# Variants of an antibody Fv modelled against Xenorhabdus cell division protein Fic

Target, cell division protein Fic from Xenorhabdus (possibly a single domain): MSVEMSVQMSEENSQPLNATSQKILSLIANQPSITISQLADDLSVNPRTIERNIKVLQENGLLIQVGAKKGGYWRIR

Starting Fv: VH: QVQLVQSGAEVKKPGASVKVSCKAFGYTFTDSNIHWVRQAPGQGLEWVGWIRPDSNKTRYAQKFQGRVTMTRDTSISTAYMELSRLRSDDTAVYYCARAGYTDKPGSYSWGQGTMVTVSS VL: DIQMTQSPSSVSASVGDRVTIACQASQYIPNFLNWYQQRPGKAPQLLIYAASKLKSGVPSRFSGSGSGTDFTLTINSLQPEDFATYYCQQDLILRWTFGGGTKLEIK

Co-folded model of the target and the binder:
């Protein structure tokens, strides 16, 4: 599923994803190996905020982590 | 109403430093990043960096890394940008700008600008 | 970083004309794009955020469209106060980048 479709589905199927979650999906699409630390820096938020948003994205079936904690990557569903 | 008020124009010689201030009014200073953006005469907008007033965390454009320092004083709601080892191509208007909140989209504000002239 | 390419660099037009300005991002930025107006000697002022949403108080003759990488600012029925320089800016990441600007001049 493309990033464009994932953003579209989140807007149609649930309460609106906040801007942070939409930005996380966009940054992951541009760099699937991006880390929580890099996301926090790019968006100027606490890493805890990134973690919370990723958890919601995973619970909604929009995102999964593939591979090891280091050296792995994100896959958008 | 939200307002960012900057310090006055500066004239400097090459090799000197300049420190521009940006005082915030009308919102909680620690809730928004302060960006610094410059514009050389007749040129476009160039991002210099941002500071998070709540944590003092900073990020600078690579071009300015090592020459710029951004600070703030939360007790007077003021952000600062200091640029060192000035050269003639640092002549520009320097703006501070505030990013919006996630719950108030489109709430960007810009200071009036500070002209910094670097001449021999 | 995300590069923003803006065209044209200048345009000459008359009051009442319709003007279109283009902006292209070097990577996908969904709708995280702002448009600014800058009058000579003044700070930039936000016109449009989220690609298409007008800032409060901006006249309805301004509109923004596009998503992803290709964006357009349109000014319908140009007024004397609209002669200014316009910039696009990506708002996906806080390391802001701006288009090169489009100077709109009176014909």
């Amino acid at each position: 599923m493309s990033v464009e479709m994932s953003v579209q589905m989140s807007e149609e199927n649930s309460q609106p994803l906040n801007a942070t979650s939409q930005k996380i999906l966009s940054l992951i699409a541009n760099q699937p190996s991006i880390t929580i630390s890099q996301l926090a820096d790019d968006l100027s938020v606490n890493p805890r905020t990134i973690e919370r948003n990723i958890k919601v994205l995973q619970e909604n079936g929009l995102l999964i982590q593939v591979g090891a904690k280091k050296g792995g990557y994100w896959r958008i569903r | 109403q939200v307002q960012l008020v900057q310090s006055g124009a500066e004239v400097k010689k090459p090799g000197a430093s300049v420190k521009v201030s940006c005082k915030a009014f009308g919102y909680t200073f620690t809730d928004s990043n302060i960006h610094w953006v410059r514009q050389a005469p007749g040129q476009g907008l160039e991002w210099v960096g941002w500071i998070r007033p709540d944590s003092n965390k900073t990020r600078y454009a690579q071009k300015f890394q090592g020459r710029v320092t951004m600070t703030r004083d939360t007790s007077i709601s003021t952000a600062y940008m200091e640029l060192s080892r000035l050269r003639s191509d640092d002549t520009a208007v320097y703006y501070c700008a505030r990013a919006g909140y996630t719950d108030k989209p489109g709430s960007y504000s810009w200071g009036q600008g500070t002209m910094v002239t670097v001449s021999s | 970083d995300i590069q923003m390419t803006q065209s044209p660099s200048s345009v000459s037009a008359s009051v009442g004309d319709r003007v279109t300005i283009a902006c292209q991002a070097s990577q996908y930025i969904p709708n995280f794009l702002n448009w600014y107006q800058q009058r000579p000697g003044k700070a930039p002022q936000l016109l449009i955020y989220a690609a298409s949403k007008l800032k409060s108080g901006v006249p309805s003759r301004f509109s923004g469209s596009g998503s992803g990488t290709d964006f357009t600012l349109t000014i319908n029925s140009l007024q004397p106060e609209d002669f200014a320089t316009y910039y696009c800016q990506q708002d996906l990441i806080l390391r802001w980048t701006f288009g090169g600007g489009t100077k709109l001049e009176i014909k």

The site comprised a target helix bearing Q22, K23, S26, L27 and N30, the N-terminal residues V3 and E4, and an acidic helix end, D41 and D42, leading into a loop at S44. Light-chain CDR-L1 and CDR-L3 covered the helical surface, while heavy-chain CDR-H1 and CDR-H2 gathered around target D41 and S44. Residues are numbered sequentially along each chain, without an antibody numbering scheme. All structures and binding effects described here were computed, and none was observed experimentally.

Each mutant was built on, and compared with, the best design at that point, termed the working design.

## Heavy-chain W50->S and light-chain F32->M

Heavy-chain W50 in CDR-H2 lay against target S44, and light-chain F32 in CDR-L1 against target Q22 and K23. The mutant carrying W50->S and F32->M was expected to bind more weakly than the working design. It could not be placed reliably on the target. Losing two aromatic surfaces may have loosened the fit, although their separate effects were unresolved.

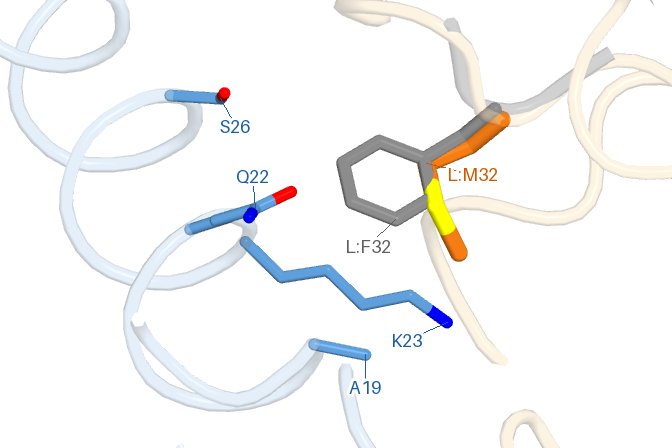
Light-chain F32->M, laid onto the earlier design's pose near target A19, Q22, K23 and S26, with the old side chain gray, the new one orange and target residues blue. The close-ups each come from a single predicted structure, whose polar contacts are dashed; a bond that most other predictions lack is treated as absent in the text.

## Heavy-chain R59->L and light-chain Y28->I

Heavy-chain R59 in CDR-H2 formed a salt bridge with target D41. Light-chain Y28 in CDR-L1 rested on target V3 and E4 and hydrogen-bonded through its backbone to target N30. In simulations of the complex, the mutant with R59->L and Y28->I was predicted to bind less favorably than the working design. Its contacts remained uncertain, but leucine cannot pair with a carboxylate and isoleucine lacks tyrosine's reach, so either change could have contributed.

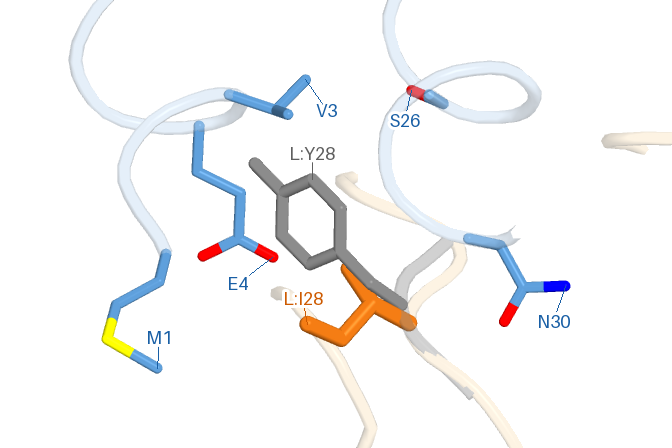
Light-chain Y28->I beside target V3, E4, S26 and N30.

## Light-chain I93->T

Light-chain I93 in CDR-L3 contacted target L27 and D42. I93->T was predicted to reduce affinity relative to the working design. No dependable binding geometry emerged. A smaller, more polar side chain may have given up hydrophobic contact with target L27 that this version of the interface could not spare.

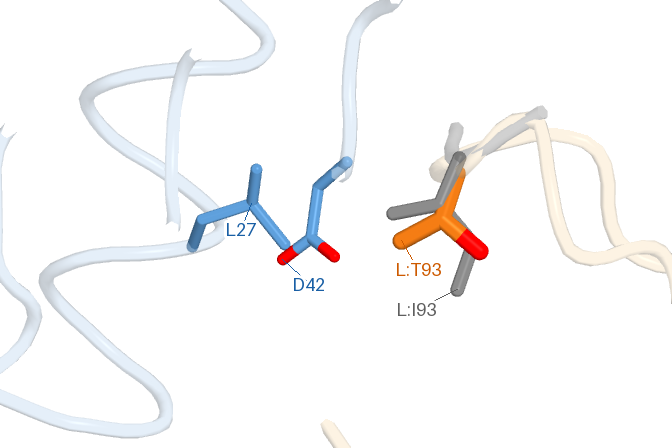
Light-chain I93->T with target L27 and D42.

## Heavy-chain N33->I and light-chain R95->Y

Heavy-chain N33 in CDR-H1 hydrogen-bonded to target S44, and light-chain R95 in CDR-L3 formed a salt bridge with target D42. With N33->I and R95->Y, binding was expected to fall below that of the working design. The mutant's position on the target was unresolved. Removing a hydrogen-bonding amide and a positive charge together plausibly suited this polar, acidic patch poorly.

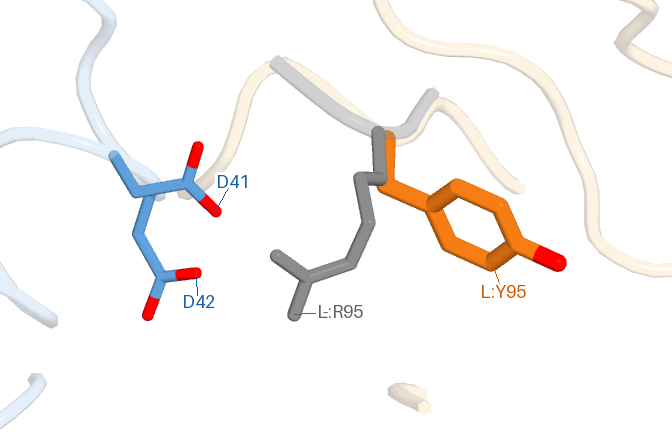
Light-chain R95->Y near target D41 and D42.

## Heavy-chain R52->K and light-chain F32->L

Heavy-chain R52 in CDR-H2 lay against target S44 and hydrogen-bonded to its backbone, while light-chain F32 covered target Q22 and K23. When modelled with the target, the mutant with R52->K and F32->L was predicted to bind less favorably than the working design, still the starting Fv. The model was too uncertain to assign contacts. Since charge and hydrophobicity were preserved, the flat shape of the guanidinium group, the ring or both may have mattered.

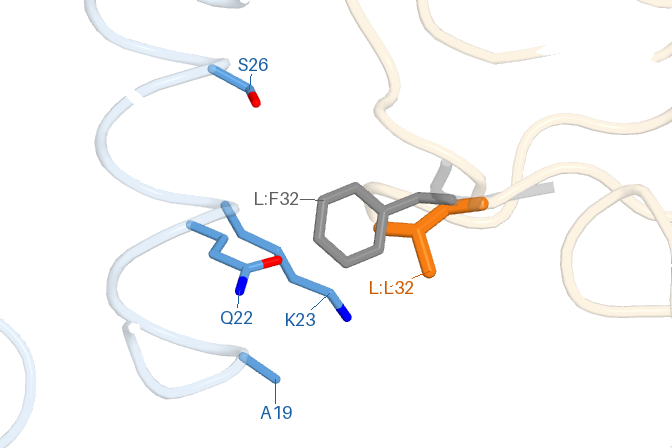
Light-chain F32->L near target A19, Q22, K23 and S26.

## Light-chain L94->T

Light-chain L94 in CDR-L3 shared a backbone-to-backbone hydrogen bond with target D42 and touched target S44. L94->T was predicted to enhance affinity greatly, and the mutant became the working design.

Threonine retained both contacts, added a hydrogen bond to the backbone of target D42 and also lay against target L43. Backbone carbonyls at the end of a helix often lack partners within it. The new hydroxyl probably satisfied such a group, which a leucine side chain cannot do.

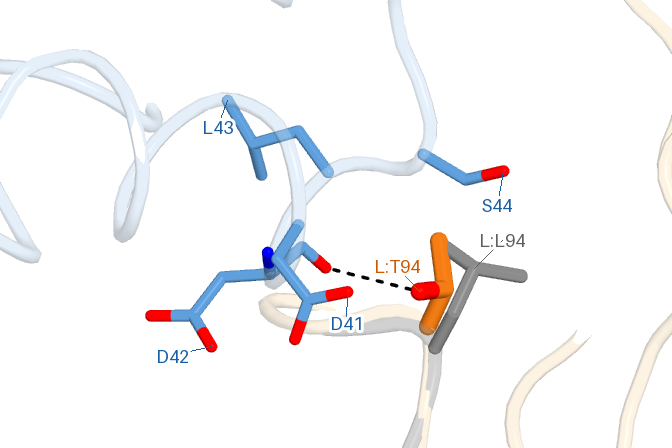
Light-chain L94->T with target D41, D42, L43 and S44.

## Heavy-chain N33->Q and W50->R

Heavy-chain N33 and W50 both met target S44, by a hydrogen bond and by packing, respectively. The mutant with N33->Q and W50->R was expected to bind far more weakly than the working design. R50 hydrogen-bonded to target S44, but Q33 only grazed it. Light-chain T94 also lost its added hydrogen bond to target D42 and its contact with L43, suggesting that the long, flexible replacements had disturbed the neighboring fit.

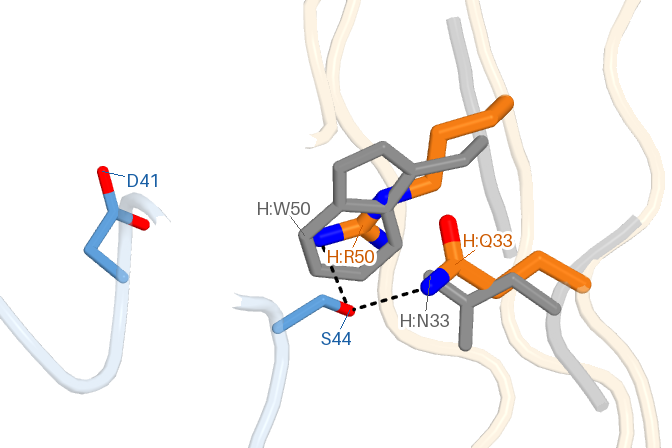
Heavy-chain W50->R and N33->Q with target D41 and S44.

## Light-chain Y28->L and T94->I

In the working design, light-chain Y28 made a backbone hydrogen bond to target N30, and light-chain T94 engaged target D42, L43 and S44. In simulations, the mutant with Y28->L and T94->I was predicted to bind far less favorably. No trustworthy arrangement of the complex was obtained. Isoleucine is branched like threonine but has no hydroxyl, a likely liability here, though Y28->L may have shared responsibility.

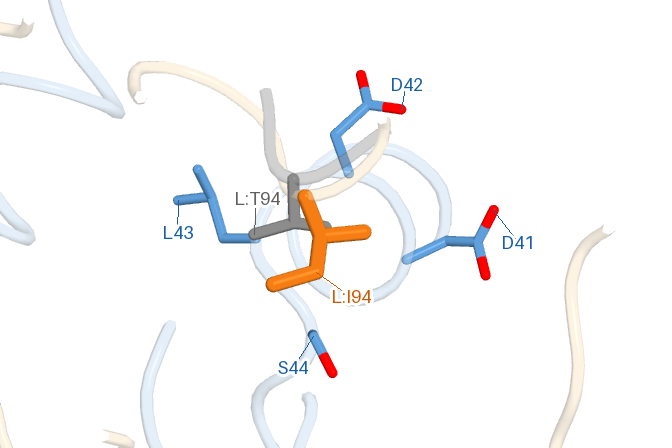
Light-chain T94->I beside target D41, D42, L43 and S44.

## Heavy-chain T102->P and light-chain P30->N

Heavy-chain T102 in CDR-H3 had no consistent target contact, and light-chain P30 in CDR-L1 rested against target S26. Together, T102->P and P30->N were predicted to enhance affinity, and both entered the working design.

Light-chain N30 hydrogen-bonded to target S26, while heavy-chain P102 lightly brushed target A19 and T20. The amide offered the serine a polar partner, and proline may have stiffened CDR-H3. Neither change was tested alone.

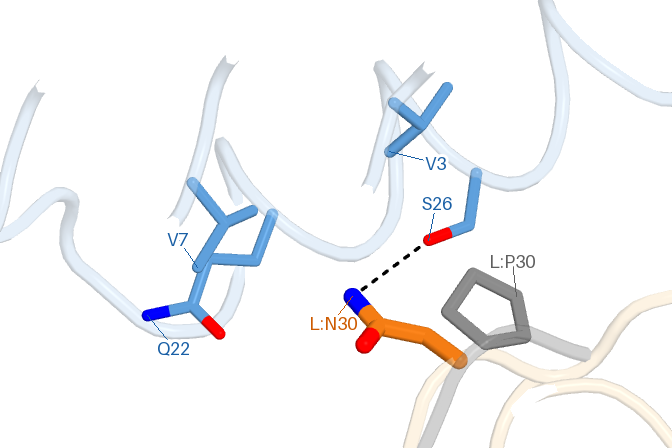
Light-chain P30->N with target V3, V7, Q22 and S26.

## Light-chain I93->T in the updated working design

Light-chain I93 still contacted target L27 and D42. In this background, the I93->T mutant was expected to bind about as well as the working design, and it was not adopted. T93 touched only target D42. Light-chain R95 lost salt bridges to target D41 and D42, and heavy-chain R52 lost its packing against target S44. These losses did not explain the neutral outcome; perhaps the changes adopted since the starting Fv had made the interface more tolerant.

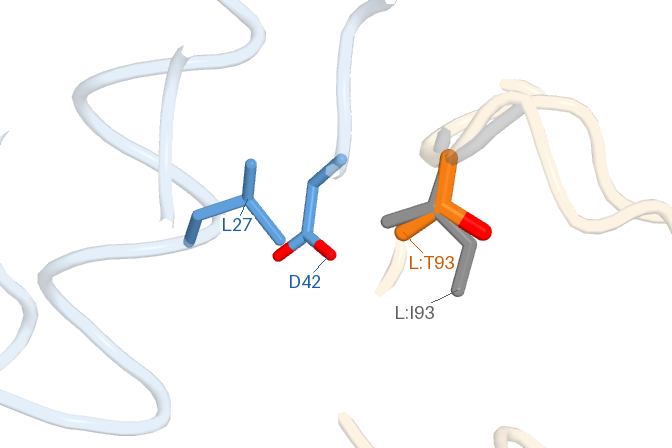
Light-chain I93->T beside target L27 and D42.

## Light-chain Y28->R and F32->M

Light-chain Y28 now lay against target E4 and S26 and kept its backbone bond to target N30, while light-chain F32 covered target Q22 and K23. In the modelled complex, the mutant with Y28->R and F32->M was computed to bind less favorably than the working design. R28 exchanged the tyrosine's contacts for a salt bridge with target E4, M32 retained the ring's partners, and light-chain N30 lost its hydrogen bond to target S26. The new charge pair apparently did not offset the other losses along CDR-L1.

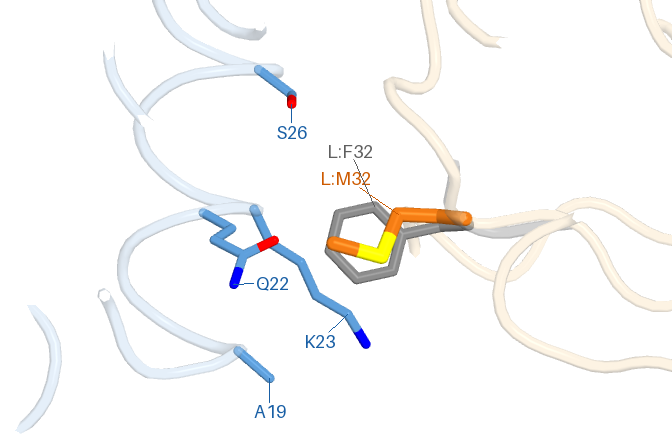
Light-chain F32->M with target A19, Q22, K23 and S26.

## Light-chain F32->L and T94->L

Light-chain F32 contacted target Q22 and K23, and light-chain T94 made two hydrogen bonds to target D42 while touching L43 and S44. Combining F32->L with the reversion T94->L was predicted to reduce affinity sharply relative to the working design. The new contacts could not be established. Given the earlier effect of L94->T alone, loss of the hydroxyl was probably a major cause, with an unknown contribution from F32->L.

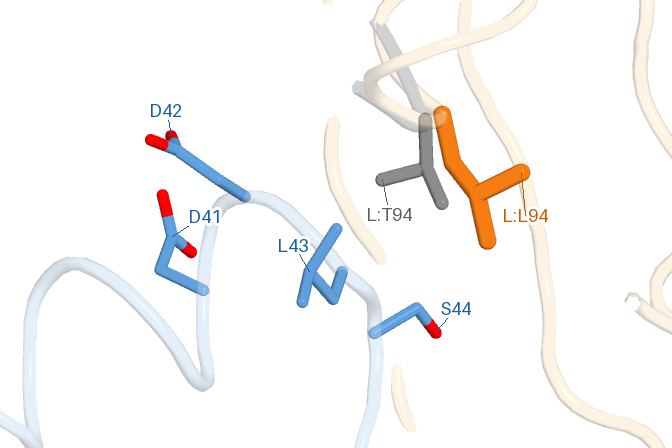
Light-chain T94->L near target D41, D42, L43 and S44.

## Heavy-chain Y101->G and light-chain I93->T

Heavy-chain Y101 in CDR-H3 made no persistent target contact, whereas light-chain I93 touched target L27 and D42. The mutant with Y101->G and I93->T was expected to bind more strongly than the working design and replaced it.

G101 likewise had no stable partner, T93 touched only target D42, and light-chain R95 again lost both salt bridges. However, heavy-chain K57 gained a salt bridge with target D41, and heavy-chain P102 settled against target T20 and V45. Because I93->T alone had been neutral in the same background, the gain probably depended on glycine, which may have let CDR-H3 approach more closely.

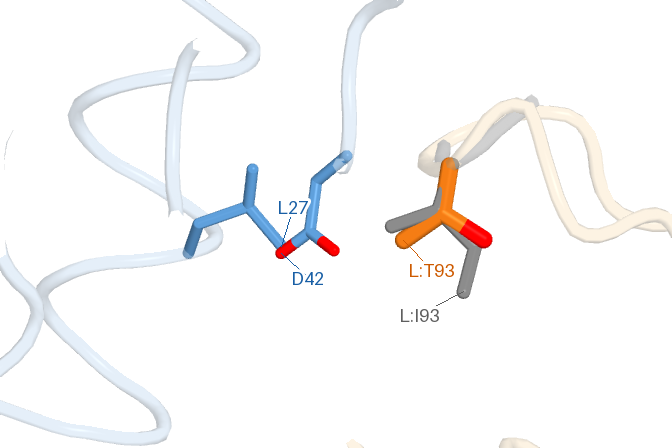
Light-chain I93->T near target L27 and D42.

## Heavy-chain D103->S and light-chain Y28->S

Heavy-chain D103 in CDR-H3 lay against target N18 and hydrogen-bonded to the backbone of A19 and T20 and to the T20 side chain. Light-chain Y28 touched target V3 and S26 and bonded through its backbone to target N30. In simulations, the mutant with D103->S and Y28->S was predicted to bind far less favorably than the working design.

S103 made no lasting contact and S28 kept only the backbone bond, although heavy-chain R59 gained packing against target D41. Serine was probably too short to reproduce either side chain's contacts, but the cost could not be divided between them.

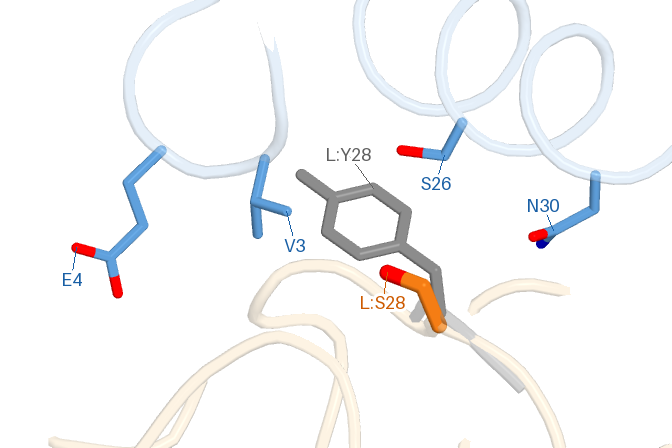
Light-chain Y28->S with target V3, E4, S26 and N30.

## Heavy-chain D103->N

Heavy-chain D103 engaged target N18, A19 and T20 at the start of a helix. D103->N was predicted to be roughly affinity-neutral, and the working design kept aspartate. Asparagine preserved the same packing and hydrogen bonds, suggesting that size and hydrogen-bonding ability mattered more here than negative charge.

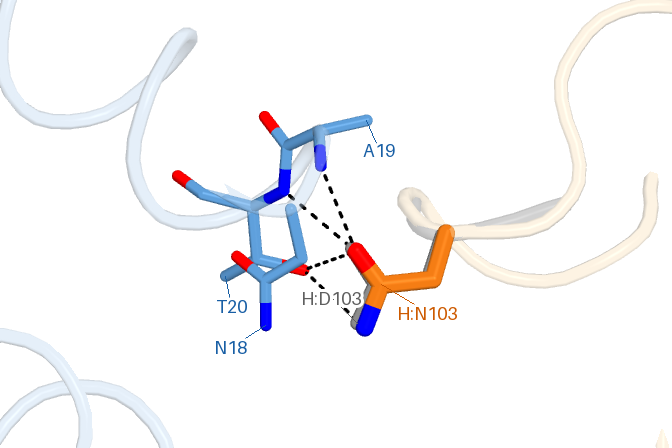
Heavy-chain D103->N with target N18, A19 and T20.

## Final design and preferences of the site

The best design overall carried heavy-chain Y101->G and T102->P with light-chain P30->N, I93->T and L94->T. It was predicted to bind far better than the starting Fv, and its interface was modelled with confidence.

Final Fv: VH: QVQLVQSGAEVKKPGASVKVSCKAFGYTFTDSNIHWVRQAPGQGLEWVGWIRPDSNKTRYAQKFQGRVTMTRDTSISTAYMELSRLRSDDTAVYYCARAGGPDKPGSYSWGQGTMVTVSS VL: DIQMTQSPSSVSASVGDRVTIACQASQYINNFLNWYQQRPGKAPQLLIYAASKLKSGVPSRFSGSGSGTDFTLTINSLQPEDFATYYCQQDLTTRWTFGGGTKLEIK

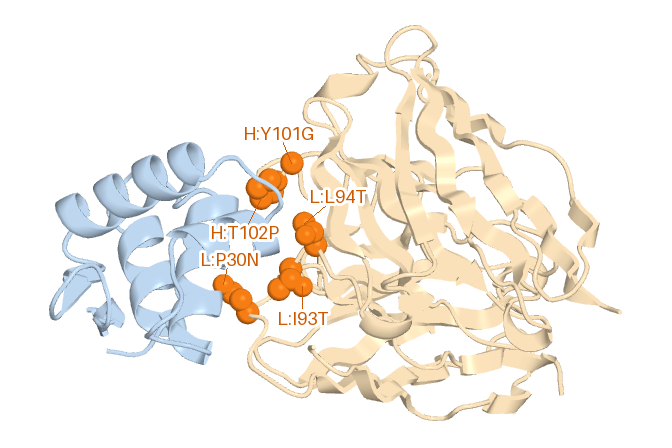
The final complex, with the target pale blue, the binder pale orange and side chains that differ from the start shown as orange spheres.

The predictions favored compact polar side chains at two target helix ends: threonine at light-chain 94 against the D42 backbone, and aspartate or asparagine at heavy-chain 103 against A19 and T20. Glycine and proline at heavy-chain 101 and 102 appeared to support the latter region. Around target S44, the preferred design retained heavy-chain N33, W50 and R52, while positively charged heavy-chain K57 and R59 paired with target D41. Along the target helix from Q22 to N30, it used aromatic light-chain Y28 and F32, hydrophobic L92 and a hydrogen-bonding asparagine at position 30.

The predictions disfavored purely aliphatic residues at light-chain 94 and tolerated threonine at light-chain 93 only in the later backgrounds. Mutants that replaced the interface aromatics, altered the heavy-chain residues around target S44 or shortened heavy-chain 103 to serine were also disfavored, although that evidence came entirely from paired changes.